Client: The target is a response regulator receiver domain-containing protein from Algoriphagus, and the site is a mostly helical patch on its surface.

Target sequence: MRTKILLIEDSKTLAENLKEIFEVFDYEVLDILTSAEKAMEVISTKKPDLILIDIKLKGIKNGIELAEEIRDKIKIPIVFITSYSGKDVIQKIQHLAPEGIVTKPFTYDALITSIELALANSKRN

Starting nanobody: EVQLVESGGGLVQPGGSLRLSCAASGFTATVLLLAWFRQAPGKEREFVAESKLVGPPKYGASVVGRFTMSRDDSKNTVYLQMNSLRAEDTAVYYCAAITADEDGRVSRYWGQGTLVTVSS

How do they meet?

Consultant: All the structures and outcomes here are computed predictions, untested by experiment. With each chain numbered sequentially, the site centers on target I21, V24, F25 and Y108, bordered by the target's acidic E20, D26, D109 and E116. All three nanobody CDR loops touch it. Each variant is compared with the parent sequence, meaning the best design so far.

Client: What do A29G, G55R and R108T do? Of these binder residues, only R108 in CDR3 has a steady contact, a salt bridge to target E20.

Consultant: Predicted affinity is about level, so the parent sequence stays. In CDR2, R55 rests on target F25, hydrogen-bonds to its backbone and pairs with target E116. Losses elsewhere, including the bridge to target E20, may offset that gain.

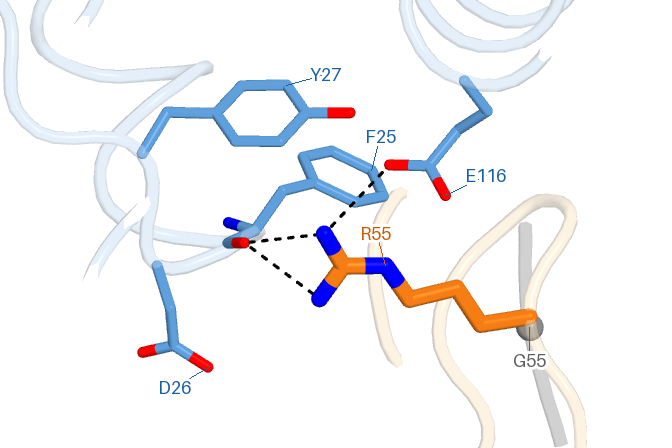
G55R is shown with the old residue in gray, the new one in orange, and target F25, D26, Y27 and E116 in blue. Dashes in these pictures mark polar contacts in a single prediction; a bond that most other predictions lack is treated as absent in the text.

Client: And A100M with D103F in CDR3? A100 touches target I21 and Y108, while the D103 backbone hydrogen-bonds to target N17.

Consultant: Predicted affinity falls sharply, and no reliable complex emerges. Methionine may crowd the alanine's space, though either edit could be responsible.

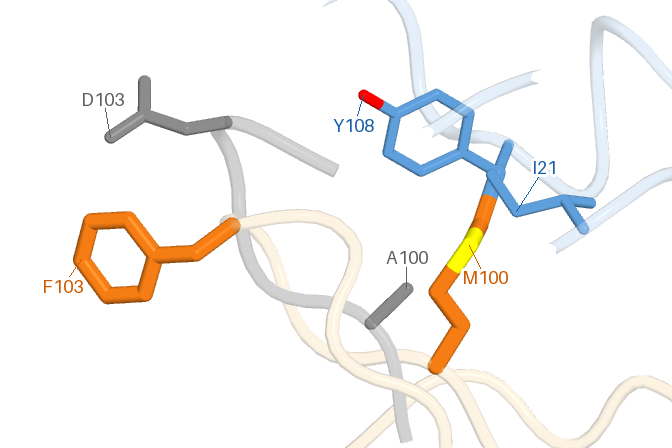
A100M and D103F are shown with target I21 and Y108.

Client: What about G104I and R105Q in the same loop? The G104 backbone hydrogen-bonds to target Y108, and R105 grazes target N17.

Consultant: The calculation strongly disfavors the pair. The nanobody's placement becomes uncertain, so contacts cannot tell us which edit is responsible.

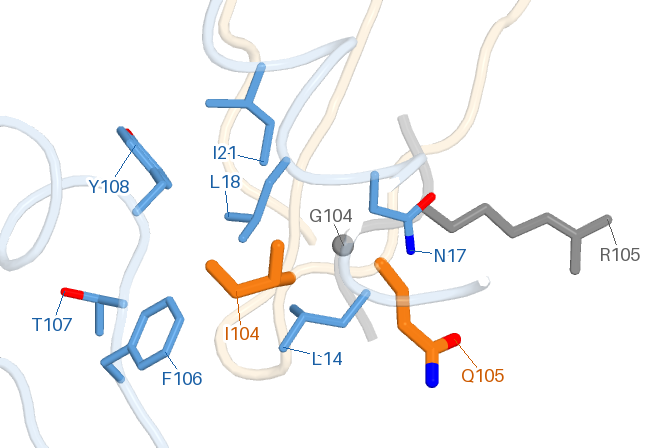
G104I and R105Q appear with target L14, N17, L18, I21 and Y108.

Client: How do A100G and R108K fare? The alanine lies against target I21 and Y108, and the arginine pairs with target E20.

Consultant: Predicted affinity is much lower, with no dependable bound arrangement. Lysine keeps the charge but has less reach, while glycine removes a packing methyl group and may loosen the loop.

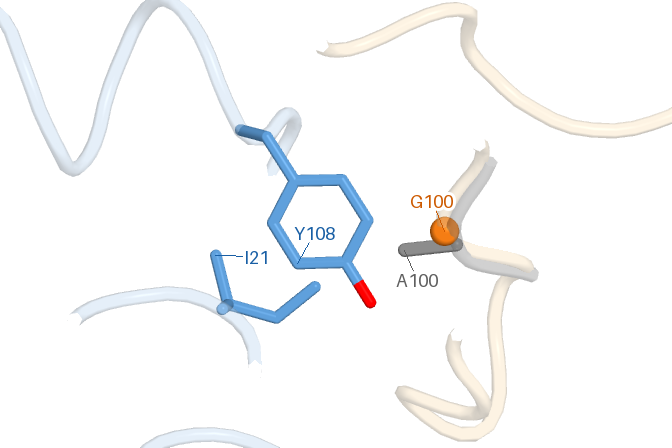
A100G is shown beside target I21 and Y108.

Client: Suppose G55R comes with G104S. G55 has no lasting contact, and G104 has its backbone bond to target Y108.

Consultant: Predicted affinity rises, and both edits enter the parent sequence. R55 again engages target F25 and E116, although binder K58 loses its bridge to target D26. S104 keeps the backbone bond, adds a hydrogen bond to target Y108, and packs against target N17 and Y108. Both side chains plausibly use space that glycine leaves empty.

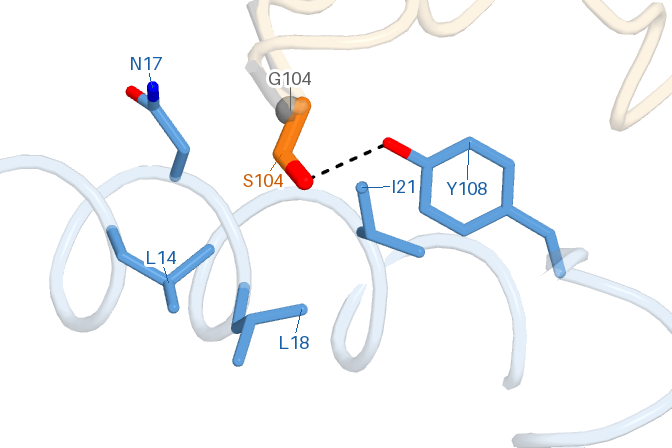
G104S appears among target L14, N17, L18, I21 and Y108.

Client: What follows from A29G, P56S and S104V? A29 and P56 lack steady contacts, while S104 meets target N17 and Y108.

Consultant: The predicted effect is positive, and all three are carried forward. V104 nestles against target L14, N17, L18, I21 and Y108, and its backbone now bonds to target N17. Filling this largely hydrophobic pocket probably outweighs the lost hydrogen bonds to target Y108, though the other edits may contribute.

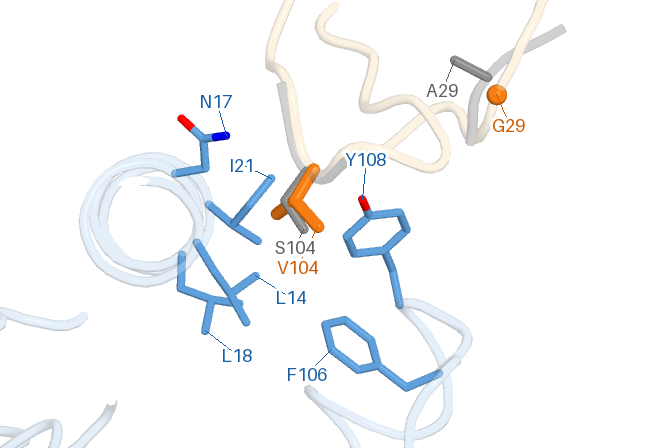
S104V and A29G are shown with target L14, N17, L18, I21 and Y108.

Client: Consider L32Y and R108G. L32 in CDR1 contacts target I21, V24, F25 and Y108, and R108 bridges to target E20.

Consultant: Predicted affinity falls steeply, and the complex cannot be modelled with confidence. Tyrosine may be too bulky and polar for the center of the patch, but the arginine is removed too.

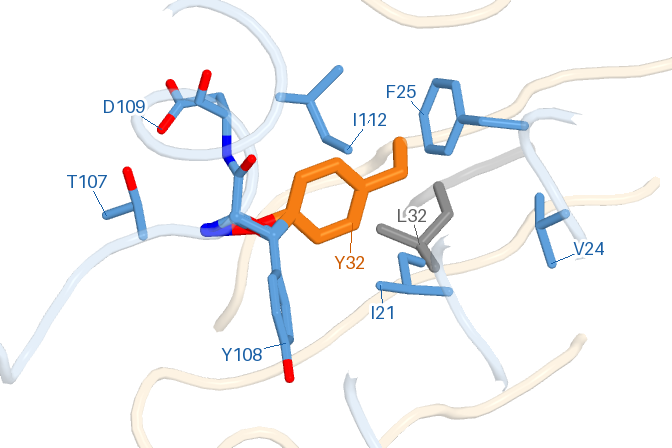
L32Y is shown near target I21, V24, F25 and Y108.

Client: What of L33I, K52L and R55H? L33 touches target V24. K52 and R55 both contact target F25, bond to the target backbone and pair with target D26, and R55 also reaches target E116.

Consultant: This variant is heavily disfavored by the calculation and has no trustworthy placement. Removing two positive charges probably spoils the match to the acidic rim.

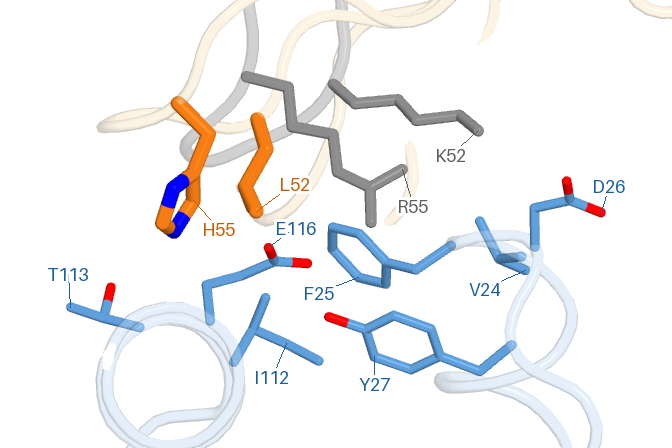
R55H and K52L appear with target V24, F25, D26 and E116.

Client: And T30I, L32I and D101F? T30 leans on target Y108, the D101 backbone bonds to that tyrosine, and L32 covers the hydrophobic center.

Consultant: The predicted effect is strongly negative, with no reliable contacts to inspect. All three old residues meet target Y108, so the fit around that ring may be disturbed.

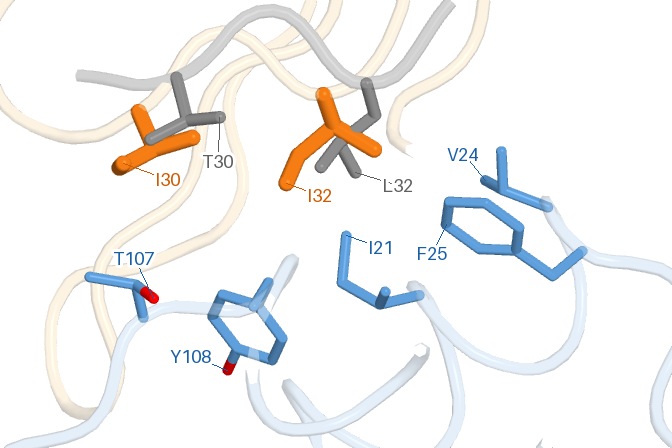
L32I and T30I are shown with target I21, V24, F25 and Y108.

Client: How about L34T with R55G? L34 makes no stable target contact, whereas R55 engages target F25, D26 and E116.

Consultant: Predicted affinity is lower. Neither new residue holds a target contact. Binder K58 regains its bridge to target D26, apparently too little to replace the arginine's packing, hydrogen bond and charge pairing.

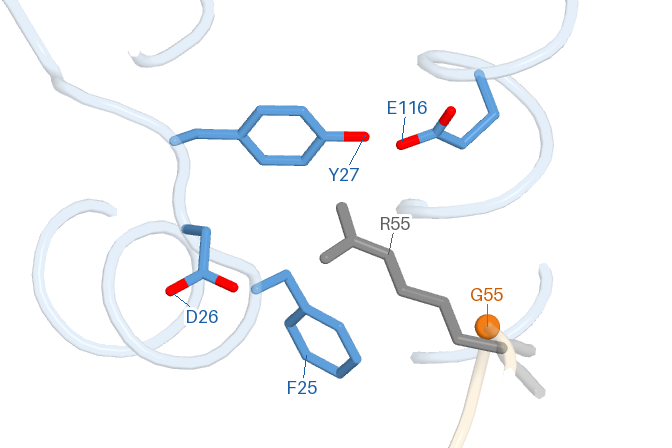
R55G appears beside target F25, D26, Y27 and E116.

Client: What happens with I98D and V104L? I98 in CDR3 touches target V24, and V104 occupies the pocket by target L14, L18 and I21.

Consultant: There is a large fall in predicted affinity. L104 touches only target N17 and Y108 and lacks the backbone bond, suggesting that leucine's shape fits poorly. D98 still meets target V24, probably a costly place for a charge. The bridges from binder R55 to target D26 and binder R108 to target E20 also disappear.

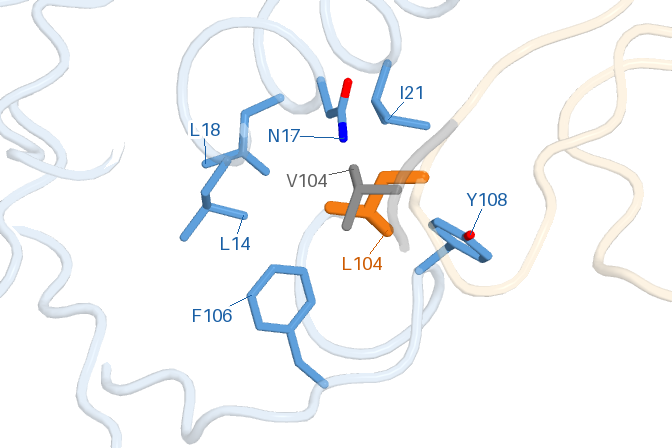
V104L is shown among target L14, N17, L18, I21 and Y108.

Client: Take K52Y, A100V and V106F. K52 engages target V24, F25 and D26, A100 touches target Y108, and V106 lies against target E20 and I21.

Consultant: Predicted affinity is far lower, and the binding geometry is unresolved. Three bulkier side chains may overcrowd the interface, and tyrosine cannot replace the lysine's salt bridge.

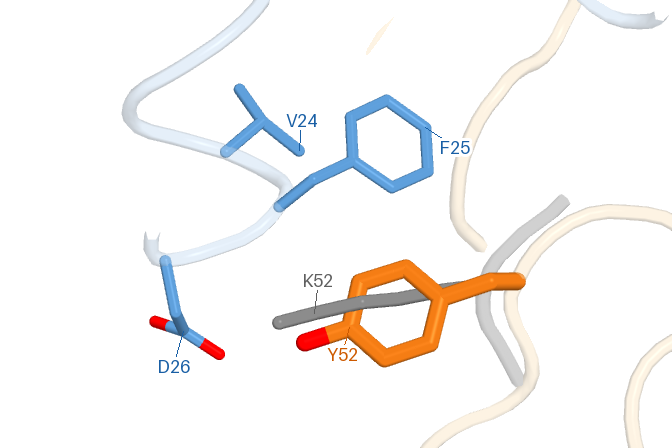
K52Y is shown with target V24, F25 and D26, with the variant overlaid on the parent sequence's pose.

Client: What do L33I, I98V and A100P give? L33 and I98 both touch target V24, and A100 touches target Y108.

Consultant: The calculation disfavors them by a wide margin. I33 keeps its contact, but the shorter V98 only brushes target V24. P100 meets target I21 instead of Y108, and binder L32 and D101 lose that tyrosine too. Proline may reshape CDR3, although its effect is not isolated.

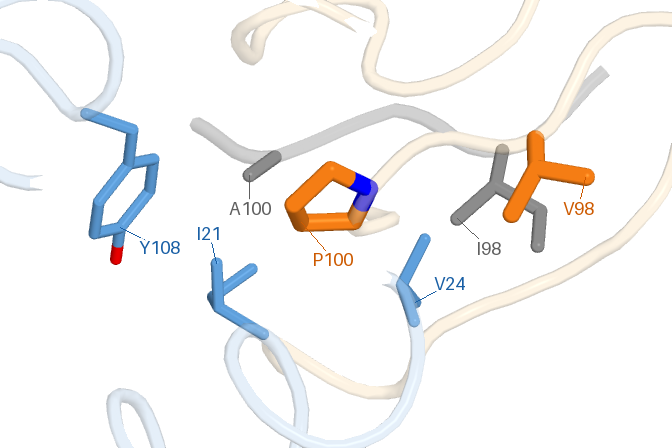
A100P and I98V appear with target I21, V24 and Y108.

Client: And L33A, L53F and R105Q? L33 meets target V24, L53 in CDR2 sits against target F25, Y108 and D109, and R105 skims target N17.

Consultant: The predicted effect is large and negative, leaving no convincing bound structure. Alanine could leave a gap, while phenylalanine could crowd the target's aromatic rings.

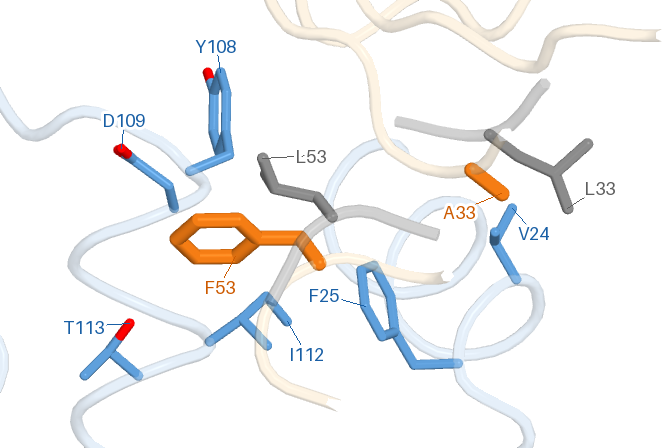
L53F and L33A are shown with target V24, F25, Y108 and D109.

Client: What about L33M, L34T and V106I? L33 contacts target V24, L34 has no steady partner on the target, and V106 contacts target E20 and I21.

Consultant: Predicted affinity is higher, and this becomes the parent sequence. M33 and I106 keep the same partners, T34 gains none, and binder R108 loses its bridge to target E20. The new side chains may fit more snugly, but the contacts alone do not explain the gain.

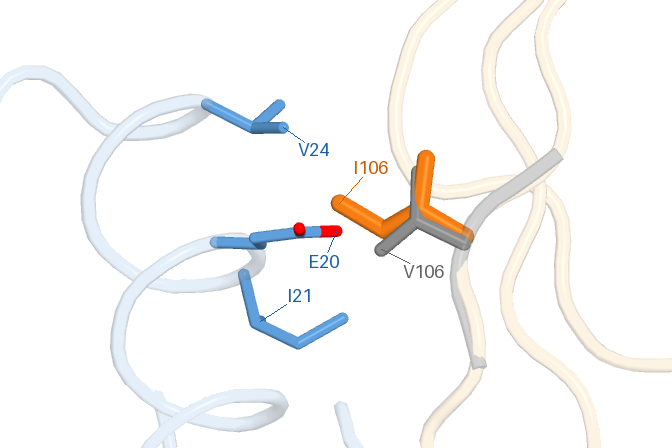
V106I is shown beside target E20, I21 and V24.

Client: How do I98K, R105M and I106V fare? I98 rests on target V24, R105 grazes target N17, and I106 meets target E20 and I21.

Consultant: Predicted affinity falls a long way. K98 leaves target V24 and hardly reaches target E20, while M105 remains marginal. V106 adds a contact with target N17, and binder R108 regains its bridge. The loss of hydrophobic packing probably outweighs those gains.

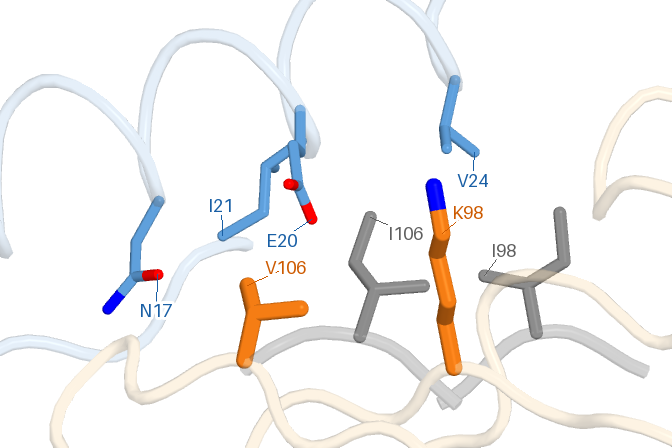
I106V and I98K appear with target N17, E20, I21 and V24.

Client: Which design comes out best overall?

Consultant: The one carrying A29G, L33M, L34T, G55R, P56S, G104V and V106I. Its predicted affinity is far higher than the starting nanobody's, and its interface is modelled with confidence.

Final sequence: EVQLVESGGGLVQPGGSLRLSCAASGFTGTVLMTAWFRQAPGKEREFVAESKLVRSPKYGASVVGRFTMSRDDSKNTVYLQMNSLRAEDTAVYYCAAITADEDVRISRYWGQGTLVTVSS

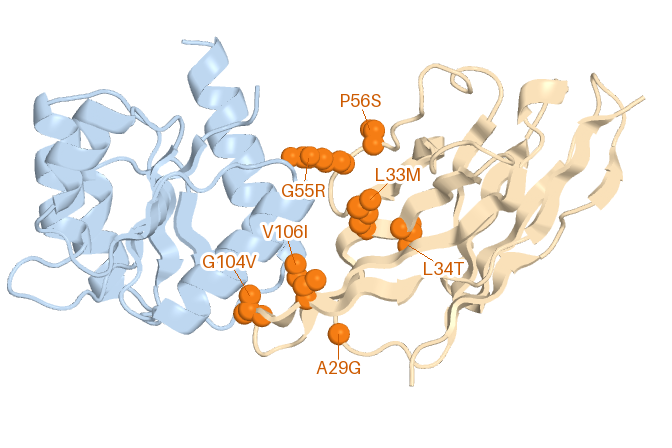
The whole final complex shows the target in pale blue, the binder in pale orange, and side chains that differ from the start as orange spheres.

Client: So what does this target want from a binder?

Consultant: The predictions favor closely fitted hydrophobic side chains over target I21, V24, F25 and Y108, supplied by binder L32, M33, L53, I98 and I106. They favor valine at binder position 104, reaching target L14 and L18, and a small alanine at 100, which joins binder T30 and the D101 backbone around target Y108. At the rim they favor long, positive side chains, with binder K52 and R55 bonding to the target backbone and together pairing with target D26 and E116. The bridge from binder R108 appears dispensable.

The calculation disfavors variants that put a charge at binder position 98, aromatics at 32, 53 or 106, or leucine or isoleucine at 104, and those that replace A100, K52 or R55. These edits all come in combinations, so each warning about a single position remains an inference.